# A nanobody against a Vulcanisaeta peptidase A2 domain-containing protein

Target sequence: MGEVWVRIRIGSLDGSIVKDVDALVDTGATDTAVPRDLAEELRLPMFYRDVAETAKGEVEYVASSALVEVEGRRKIVPVMVIGSLDKVLIGQTTLETLNLMVDPSTGRLVRKRKGALLY

Starting nanobody, numbered sequentially like the target: QVQLQESGGGLVQAGGSLRLSCAASGSVGRVLWNGWYRQAPGKLRELVAAIALDGELTYADSVKGRFTISRDNAKNTVYLQMNSLKAEDTAVYYCNAIIQSGSEVNFYWGQGTQVTVSS

Computed backbone of the complex, before any changes:
Amino acid sequence: MGEVWVRIRIGSLDGSIVKDVDALVDTGATDTAVPRDLAEELRLPMFYRDVAETAKGEVEYVASSALVEVEGRRKIVPVMVIGSLDKVLIGQTTLETLNLMVDPSTGRLVRKRKGALLY
Amino acid sequence: QVQLQESGGGLVQAGGSLRLSCAASGSVGRVLWNGWYRQAPGKLRELVAAIALDGELTYADSVKGRFTISRDNAKNTVYLQMNSLKAEDTAVYYCNAIIQSGSEVNFYWGQGTQVTVSS
């Protein structure tokens, strides 16, 4: 499966600042990551600093949260603010919170079927 | 579920002081952020002061040196000490908390307390 890109709306927690951006879906990542410049534009609250393990080694990040809307579903989700990042990466936890998955046949985000296999 | 209750607002002359309190009750989980915001008539709500999980303090430029945020974790209470008050500090003051419970992050507001500074 090639890269999966999705148009999202991302914003401040009270919704007063929002932006439409293209985000790369990264189901191999647990948490959604946002560039520092974008986090500052959105005035996201900076909770604490930590390090995360990546394939390229450790990376410093600031734990934060953002309002994220994808496919008409909107939730406040945890995000990692990463200074070296130049795009939003949508992590698996955000997909699960929004009840979304990647459709392998189209490469698009779709809503998960809920409890439909009772047959 | 968390409830926030502000107290300590009122009428005060310019140059005077007030101390606002924000008590949290209910199932208080991991507090990522405590903030004081204010909203004057016809203006957007703005951040006044905040204390993050790691103890980092944030102040709006307009209140630096005059206001102090503090937290008493034993009482689940956040304070805003407001000194050298000016007429432009007149607003409704709201406390908030950003709290993590498991994988969920929730944003709670108090109902607000009026601060009126007379010249």
């Amino acid at each position: 499966m090639g890269e999966v890109w999705v148009r999202i709306r991302i914003g401040s927690l009270d919704g007063s600042i929002v932006k439409d951006v293209d985000a790369l879906v990264d189901t191999g990542a647990t948490d959604t990551a946002v560039p520092r410049d974008l986090a500052e534009e959105l005035r996201l609250p900076m909770f604490y600093r930590d390090v995360a393990e990546t394939a390229k080694g450790e990376v410093e990040y600031v734990a934060s949260s953002a309002l994220v809307e994808v496919e008409g579903r909107r939730k406040i989700v945890p995000v990692m603010v990463i200074g070296s990042l130049d795009k939003v990466l949508i992590g698996q936890t955000t997909l699960e919170t929004l009840n979304l998955m990647v459709d392998p046949s189209t490469g698009r985000l779709v809503r998960k079927r809920k409890g439909a296999l009772l047959y | 579920q968390v409830q926030l209750q502000e107290s300590g607002g009122g009428l005060v002359q310019a140059g005077g002081s007030l101390r606002l309190s924000c008590a949290a009750s209910g199932s208080v989980g991991r507090v990522l952020w405590n903030g004081w915001y204010r909203q004057a008539p016809g203006k957007l709500r703005e951040l006044v002061a905040a204390i993050a999980l790691d103890g980092e303090l944030t102040y709006a430029d307009s209140v630096k040196g005059r206001f102090t945020i503090s937290r008493d974790n034993a009482k689940n209470t956040v304070y805003l000490q407001m000194n050298s008050l000016k007429a432009e500090d007149t607003a409704v003051y709201y406390c908030n908390a950003i709290i993590q419970s498991g994988s969920e992050v929730n944003f709670y507001w108090g109902q607000g307390t009026q601060v009126t500074v007379s010249s």

All structures and changes in binding here are computed, not measured.

## The binding loops and target Phe47

What is the expected effect of A52I/V105F on binding? It is expected to weaken sharply. In the starting design, our first baseline, binder Ala52 in CDR2 rests against target Phe47, while binder Val105 in CDR3 grazes target Ser65, Ile76 and Pro78. The variant has no reliable docked position. Either larger side chain could crowd the interface.

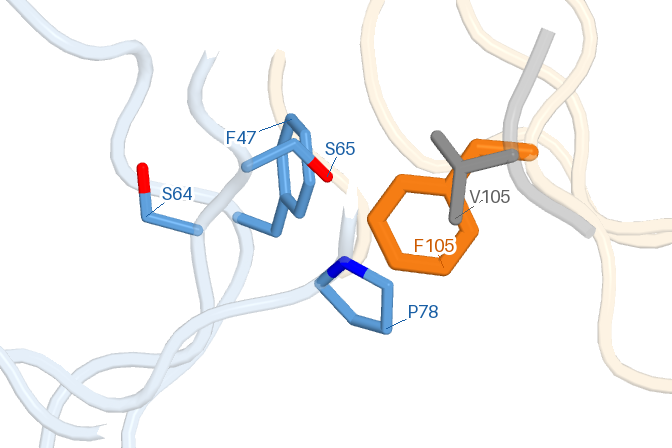
V105F overlaid on the earlier pose near target Phe47, Ser65 and Pro78, with the old side chain gray, the new one orange and target residues blue. In every panel, a dashed line is a polar contact in that particular model; some don't hold up in repeat predictions, and the text doesn't count them.

Could E56N/S103N/F107D boost binding? Yes, it likely does, and this variant becomes the baseline. Binder position 56 makes no stable contact before or after, position 103 loses a faint touch on target Pro78, and Asp107 lies against target Leu13 as Phe107 did. Binder Arg45 gains a salt bridge to target Asp14, which may explain the improvement, though no single mutation can be credited.

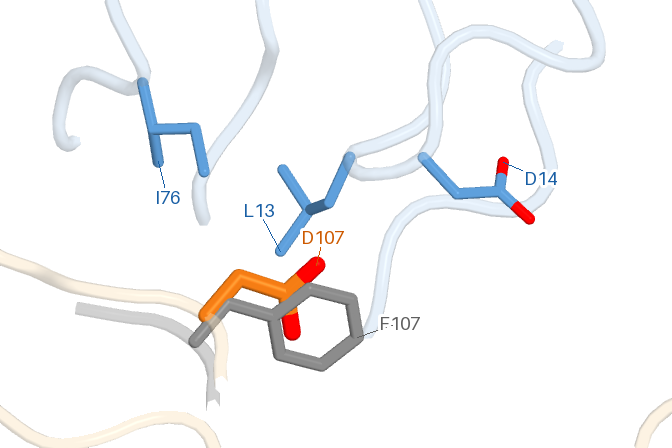
F107D with target Leu13, Asp14 and Ile76.

Is L32Y/D54A/I98W likely to make the binder stickier? No, likely far less sticky. In the baseline, binder Leu32 in CDR1 touches target Phe47, and binder Ile98 in CDR3 meets target Leu13, Pro45 and Phe47. Binder Asp54 forms a backbone hydrogen bond with target Phe47 and leans on target Tyr48. No convincing complex emerges, perhaps because the new rings crowd Phe47 or because Asp54 is missed.

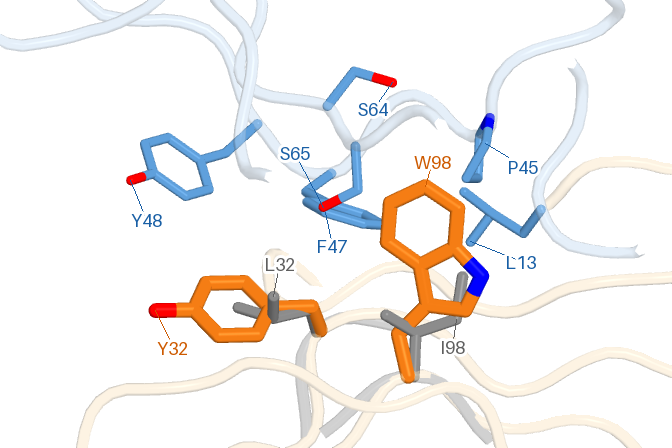
I98W and L32Y overlaid on the earlier pose near target Leu13, Pro45, Phe47 and Tyr48.

## CDR2 along the target strand

Would R30L/L53I make binding worse or better? Neither, by prediction, so the baseline stays. Binder Arg30 only brushes target Tyr48, and Leu30 finds no lasting partner. Binder Ile53 keeps leucine's contact with Tyr48 and also reaches target Phe47. The exchange of similar hydrophobic side chains seems tolerated, but the extra contact brings no evident gain.

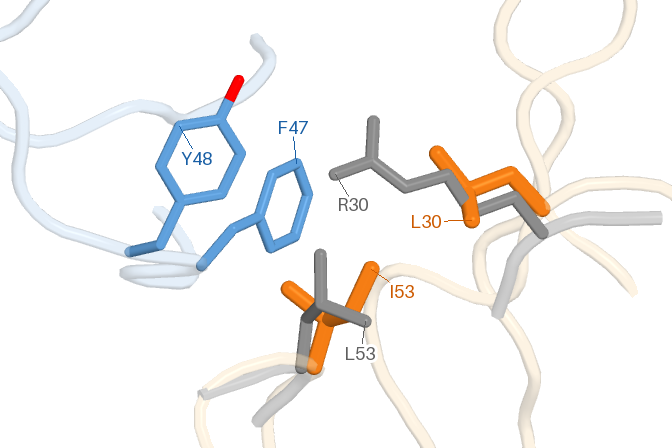
L53I and R30L with target Phe47 and Tyr48.

Is D54E/D107E an upgrade? No, it is a large predicted downgrade. Both mutations keep the negative charge and add a methylene group, at binder position 54 beside target Phe47 and Tyr48, and at 107 beside target Leu13. The binder no longer docks convincingly, suggesting that charge alone is insufficient at one or both sites.

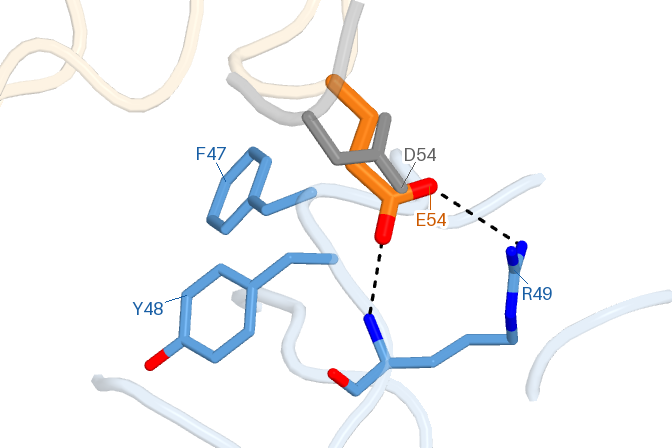
D54E with target Phe47, Tyr48 and Arg49.

Is complex formation favored or disfavored by D54W? The prediction is strongly disfavored, with no dependable pose. Binder Asp54 bonds to target Phe47 through its backbone, which tryptophan could do in principle. The side chain therefore seems to matter too: a short aspartate may support the loop's shape or fit beside target Tyr48 where a bulky indole cannot.

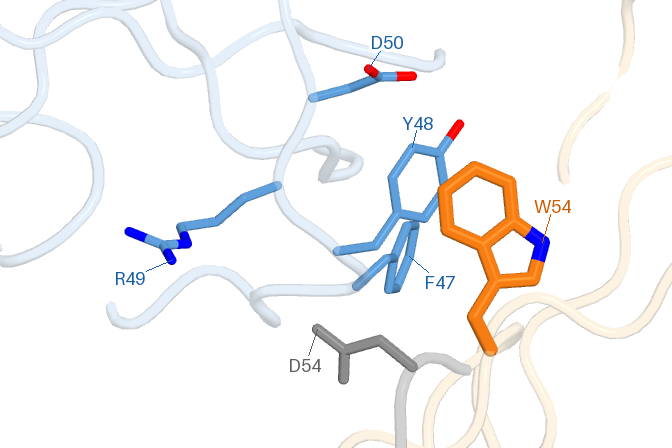
D54W with target Phe47, Tyr48, Arg49 and Asp50.

## CDR3 at target Ile76 and Pro78

What should we expect from V105I? It is expected to enhance binding, and it joins the baseline. Binder Val105 sits against target Ile76, and isoleucine keeps that contact while extending to target Pro78. One extra carbon probably covers this hydrophobic patch more fully while preserving valine's branched shape.

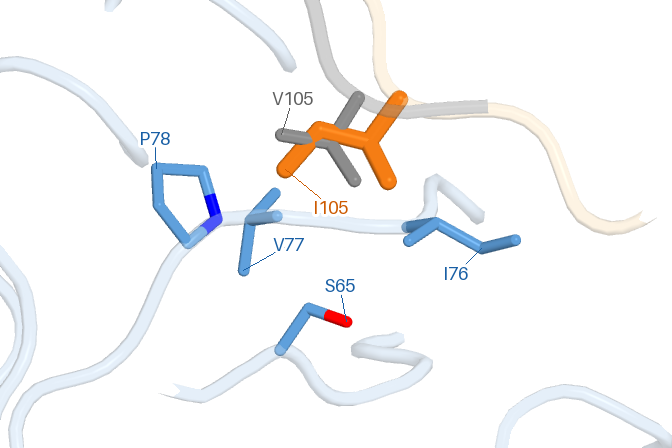
V105I with target Ser65, Ile76, Val77 and Pro78.

Could I105M strengthen binding? No, it likely reduces it, so Ile105 stays. Binder Met105 retains the contacts with target Ile76 and Pro78 and adds target Phe47 and Ser65. The longer contact list does not explain the result. Possibly the flexible methionine costs more to hold in place, or fits less snugly.

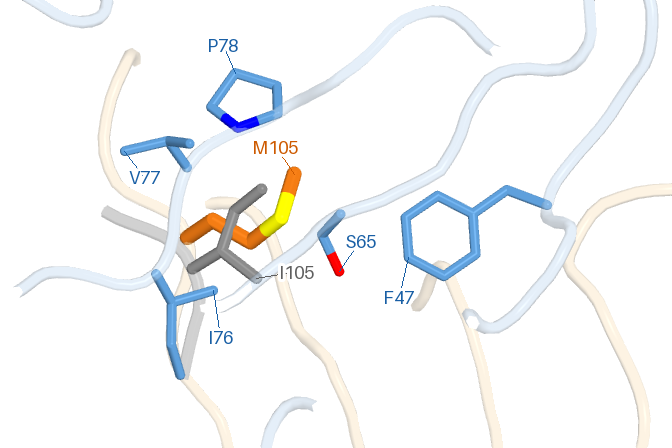
I105M with target Phe47, Ser65, Ile76 and Pro78.

## The edge of CDR1

Is V28I likely to make the binder stickier? No, binding is likely about the same, and the mutation is not kept. Neither valine nor isoleucine at binder position 28 holds a contact with the target, so the added carbon presumably has nothing to cover.

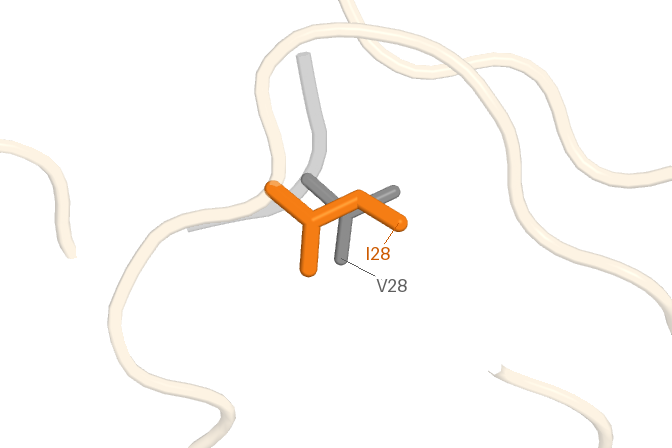
V28I, with no target residue close enough to be drawn.

## Binder positions 52 to 54

Would A52N/L53M/D54N leave the binder worse off or better? Much worse, according to the prediction. In the baseline, binder Ala52 touches target Phe47, while binder Leu53 and Asp54 hydrogen-bond to its backbone and rest on target Tyr48. The variant finds no credible binding position. A larger, polar residue at 52 or the lost charge at 54 could be responsible, and Met53 is not cleared either.

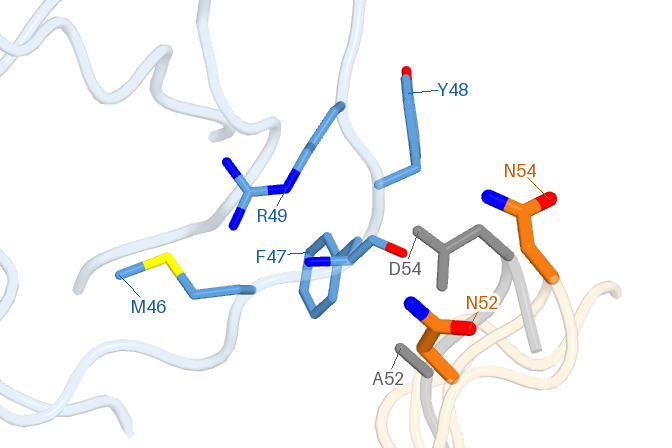
D54N and A52N overlaid on the earlier pose near target Met46, Phe47 and Tyr48.

Is L53P an upgrade? No, it is computed to be a steep downgrade. Binder Pro53 touches target Phe47 but loses leucine's backbone hydrogen bond to it and the contact with target Tyr48. Binder Asp54 loses its backbone bond too. Proline lacks an amide hydrogen and restricts the backbone, so it probably disrupts the loop's pairing with the strand. A new salt bridge from binder Glu104 to target Lys75 does not compensate.

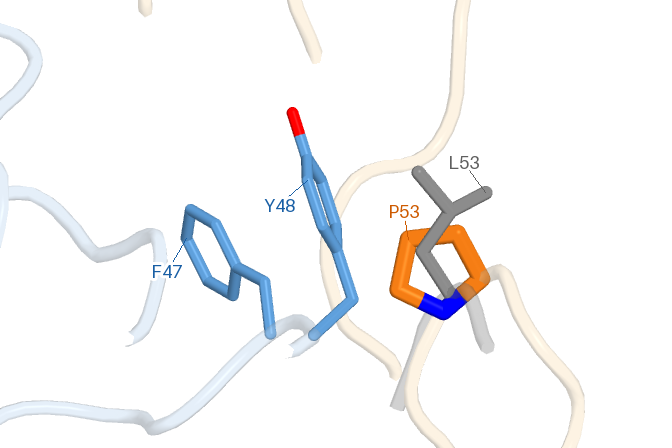
L53P with target Phe47 and Tyr48.

Does A52E/L53F/D107I favor or disfavor the complex? It is predicted to disfavor it heavily, and no trustworthy pose results. The baseline has binder Ala52 on target Phe47, Leu53 on target Tyr48 and Asp107 on target Leu13. A charged glutamate would plausibly suit the Phe47 ring poorly, although the other mutations may contribute.

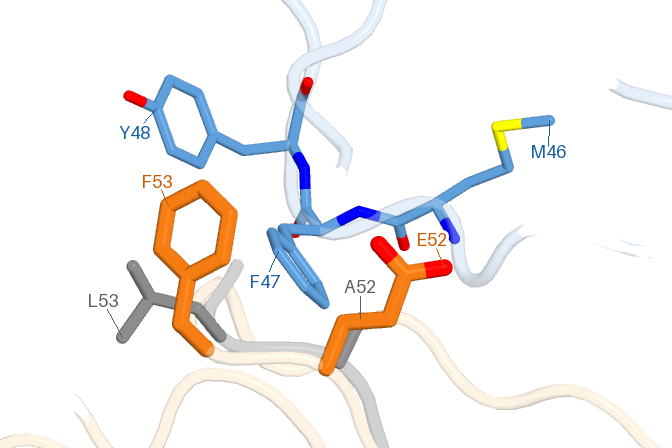
A52E and L53F overlaid on the earlier pose near target Met46, Phe47 and Tyr48.

## Around target Pro45, Phe47 and Leu13

What effect is expected from W33V/L53Y/D107V? Binding is expected to fall sharply. Binder Trp33 in CDR1 spans target Pro45 and Phe47, and valine offers much less surface. The variant also alters the binder residues facing target Tyr48 and Leu13, so its uncertain docking cannot be traced to one site from this result.

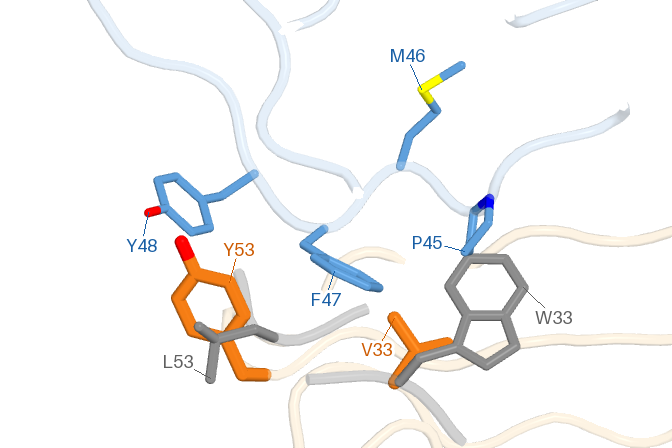
W33V and L53Y overlaid on the earlier pose near target Pro45, Phe47 and Tyr48.

Could L32I/W33V boost binding? No, it likely reduces it greatly. Binder Leu32 and Trp33 both press on target Phe47, with Trp33 also covering target Pro45. The replacements are hydrophobic, yet no well-defined complex is predicted, which suggests that size and shape matter here as well.

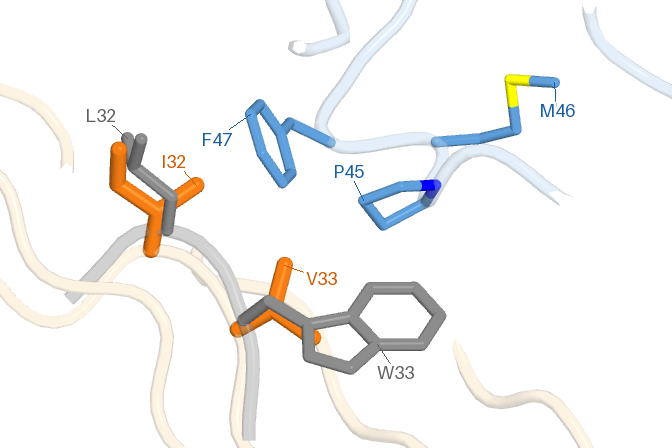
W33V and L32I overlaid on the earlier pose near target Pro45, Met46 and Phe47.

Is A52T/D54N/D107E likely to make the binder stickier? No, likely much less sticky. These modest substitutions affect binder residues that meet target Phe47, Tyr48 and Leu13, and the docking becomes unreliable. Every variant that changes Ala52 or Asp54 has fared badly, although Ala52 is never changed alone.

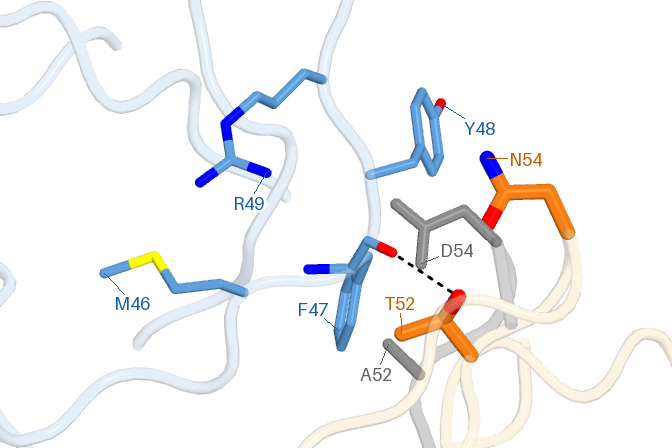
D54N and A52T with target Met46, Phe47, Tyr48 and Arg49.

Would W33V alone make binding worse or better? The prediction is far worse, again without a settled pose. Removing the binder's indole from target Pro45 and Phe47 is thus sufficient for a large loss. It could account for both earlier variants containing W33V, so they say little about their other mutations.

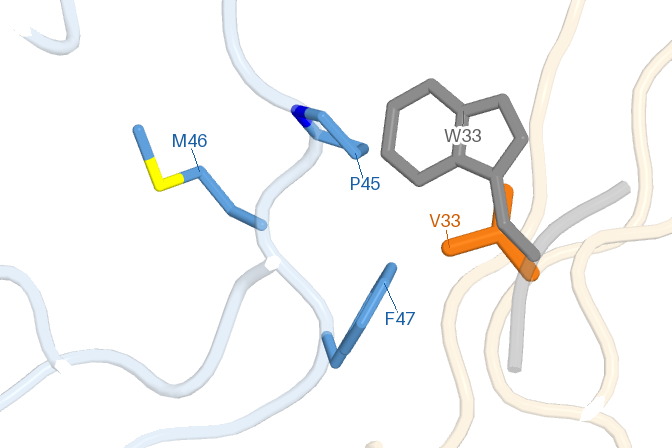
W33V with target Pro45, Met46 and Phe47.

Is W33L an upgrade? No, it is a major predicted downgrade. Binder Leu33 still reaches target Phe47 but loses target Pro45. Together with the valine result, this suggests that the site needs the broad, flat surface of tryptophan.

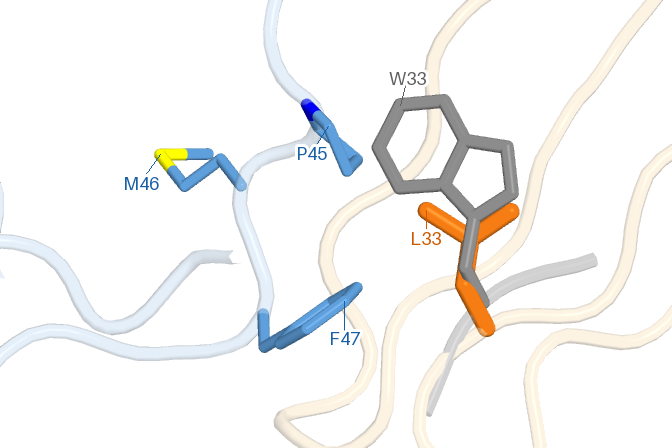
W33L with target Pro45, Met46 and Phe47.

Is complex formation favored or disfavored by I98V/D107L? It is predicted to be favored, and both mutations are kept. Binder Val98 retains target Leu13 and Phe47 but releases target Pro45. Binder Leu107 contacts target Asp14 as well as Leu13. The salt bridge from binder Arg45 to Asp14 disappears, while one forms from binder Glu104 to target Lys75. Leucine may suit the hydrophobic Leu13 better than aspartate does, but neither mutation is tested alone.

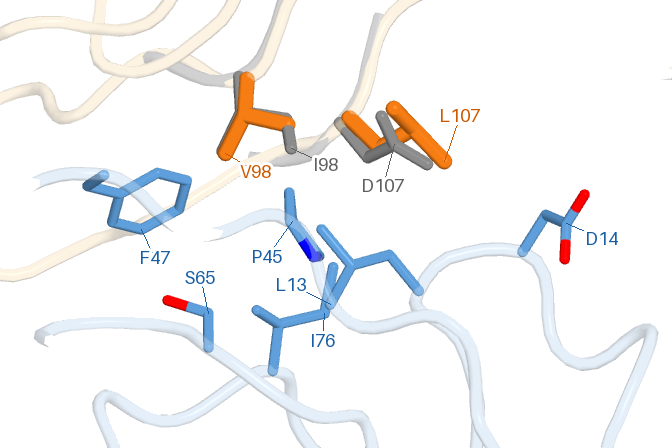
I98V and D107L with target Leu13, Asp14, Pro45 and Phe47.

## The resulting design

The best design overall carries E56N/I98V/S103N/V105I/F107L relative to the start. It is predicted to bind far better than the starting nanobody, with moderate confidence in the modelled interface.

Its sequence: QVQLQESGGGLVQAGGSLRLSCAASGSVGRVLWNGWYRQAPGKLRELVAAIALDGNLTYADSVKGRFTISRDNAKNTVYLQMNSLKAEDTAVYYCNAVIQSGNEINLYWGQGTQVTVSS

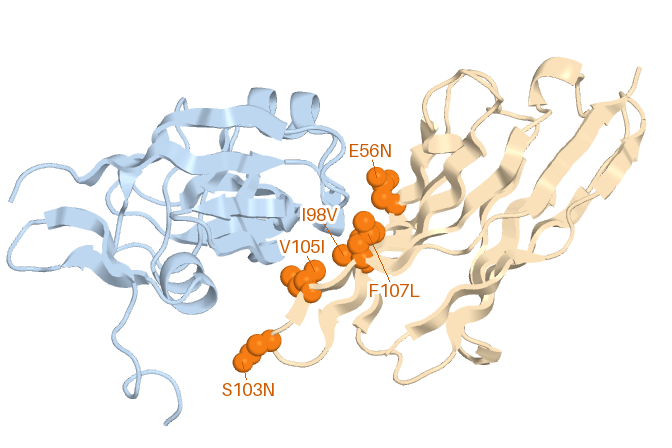
The whole final complex, with the target pale blue, the binder pale orange and side chains that differ from the start as orange spheres.

## What this target wants

The predictions favor an interface built around target Phe47, surrounded by binder Leu32, Trp33, Ala52 and Val98. Tryptophan at 33, which also covers target Pro45, has the clearest support. Keeping Leu32 and the small Ala52 is prudent, though that evidence comes only from combined mutations. Along target Phe47 and Tyr48, the models favor leucine or isoleucine at binder position 53 and aspartate at 54, with its backbone hydrogen bond intact.

In CDR3, they favor isoleucine at 105 against target Ile76 and Pro78. Binder position 107, beside target Leu13, accepts varied chemistry, with leucine alongside Val98 in the best combination. Salt bridges to target Asp14 or Lys75 accompany some gains, but neither appears in every improved design.

The predictions argue against a smaller aliphatic residue at binder position 33, proline at 53, tryptophan at 54 and methionine at 105. They also suggest caution with added bulk around target Phe47, and show no benefit from the substitutions tried at peripheral binder positions 28 and 30.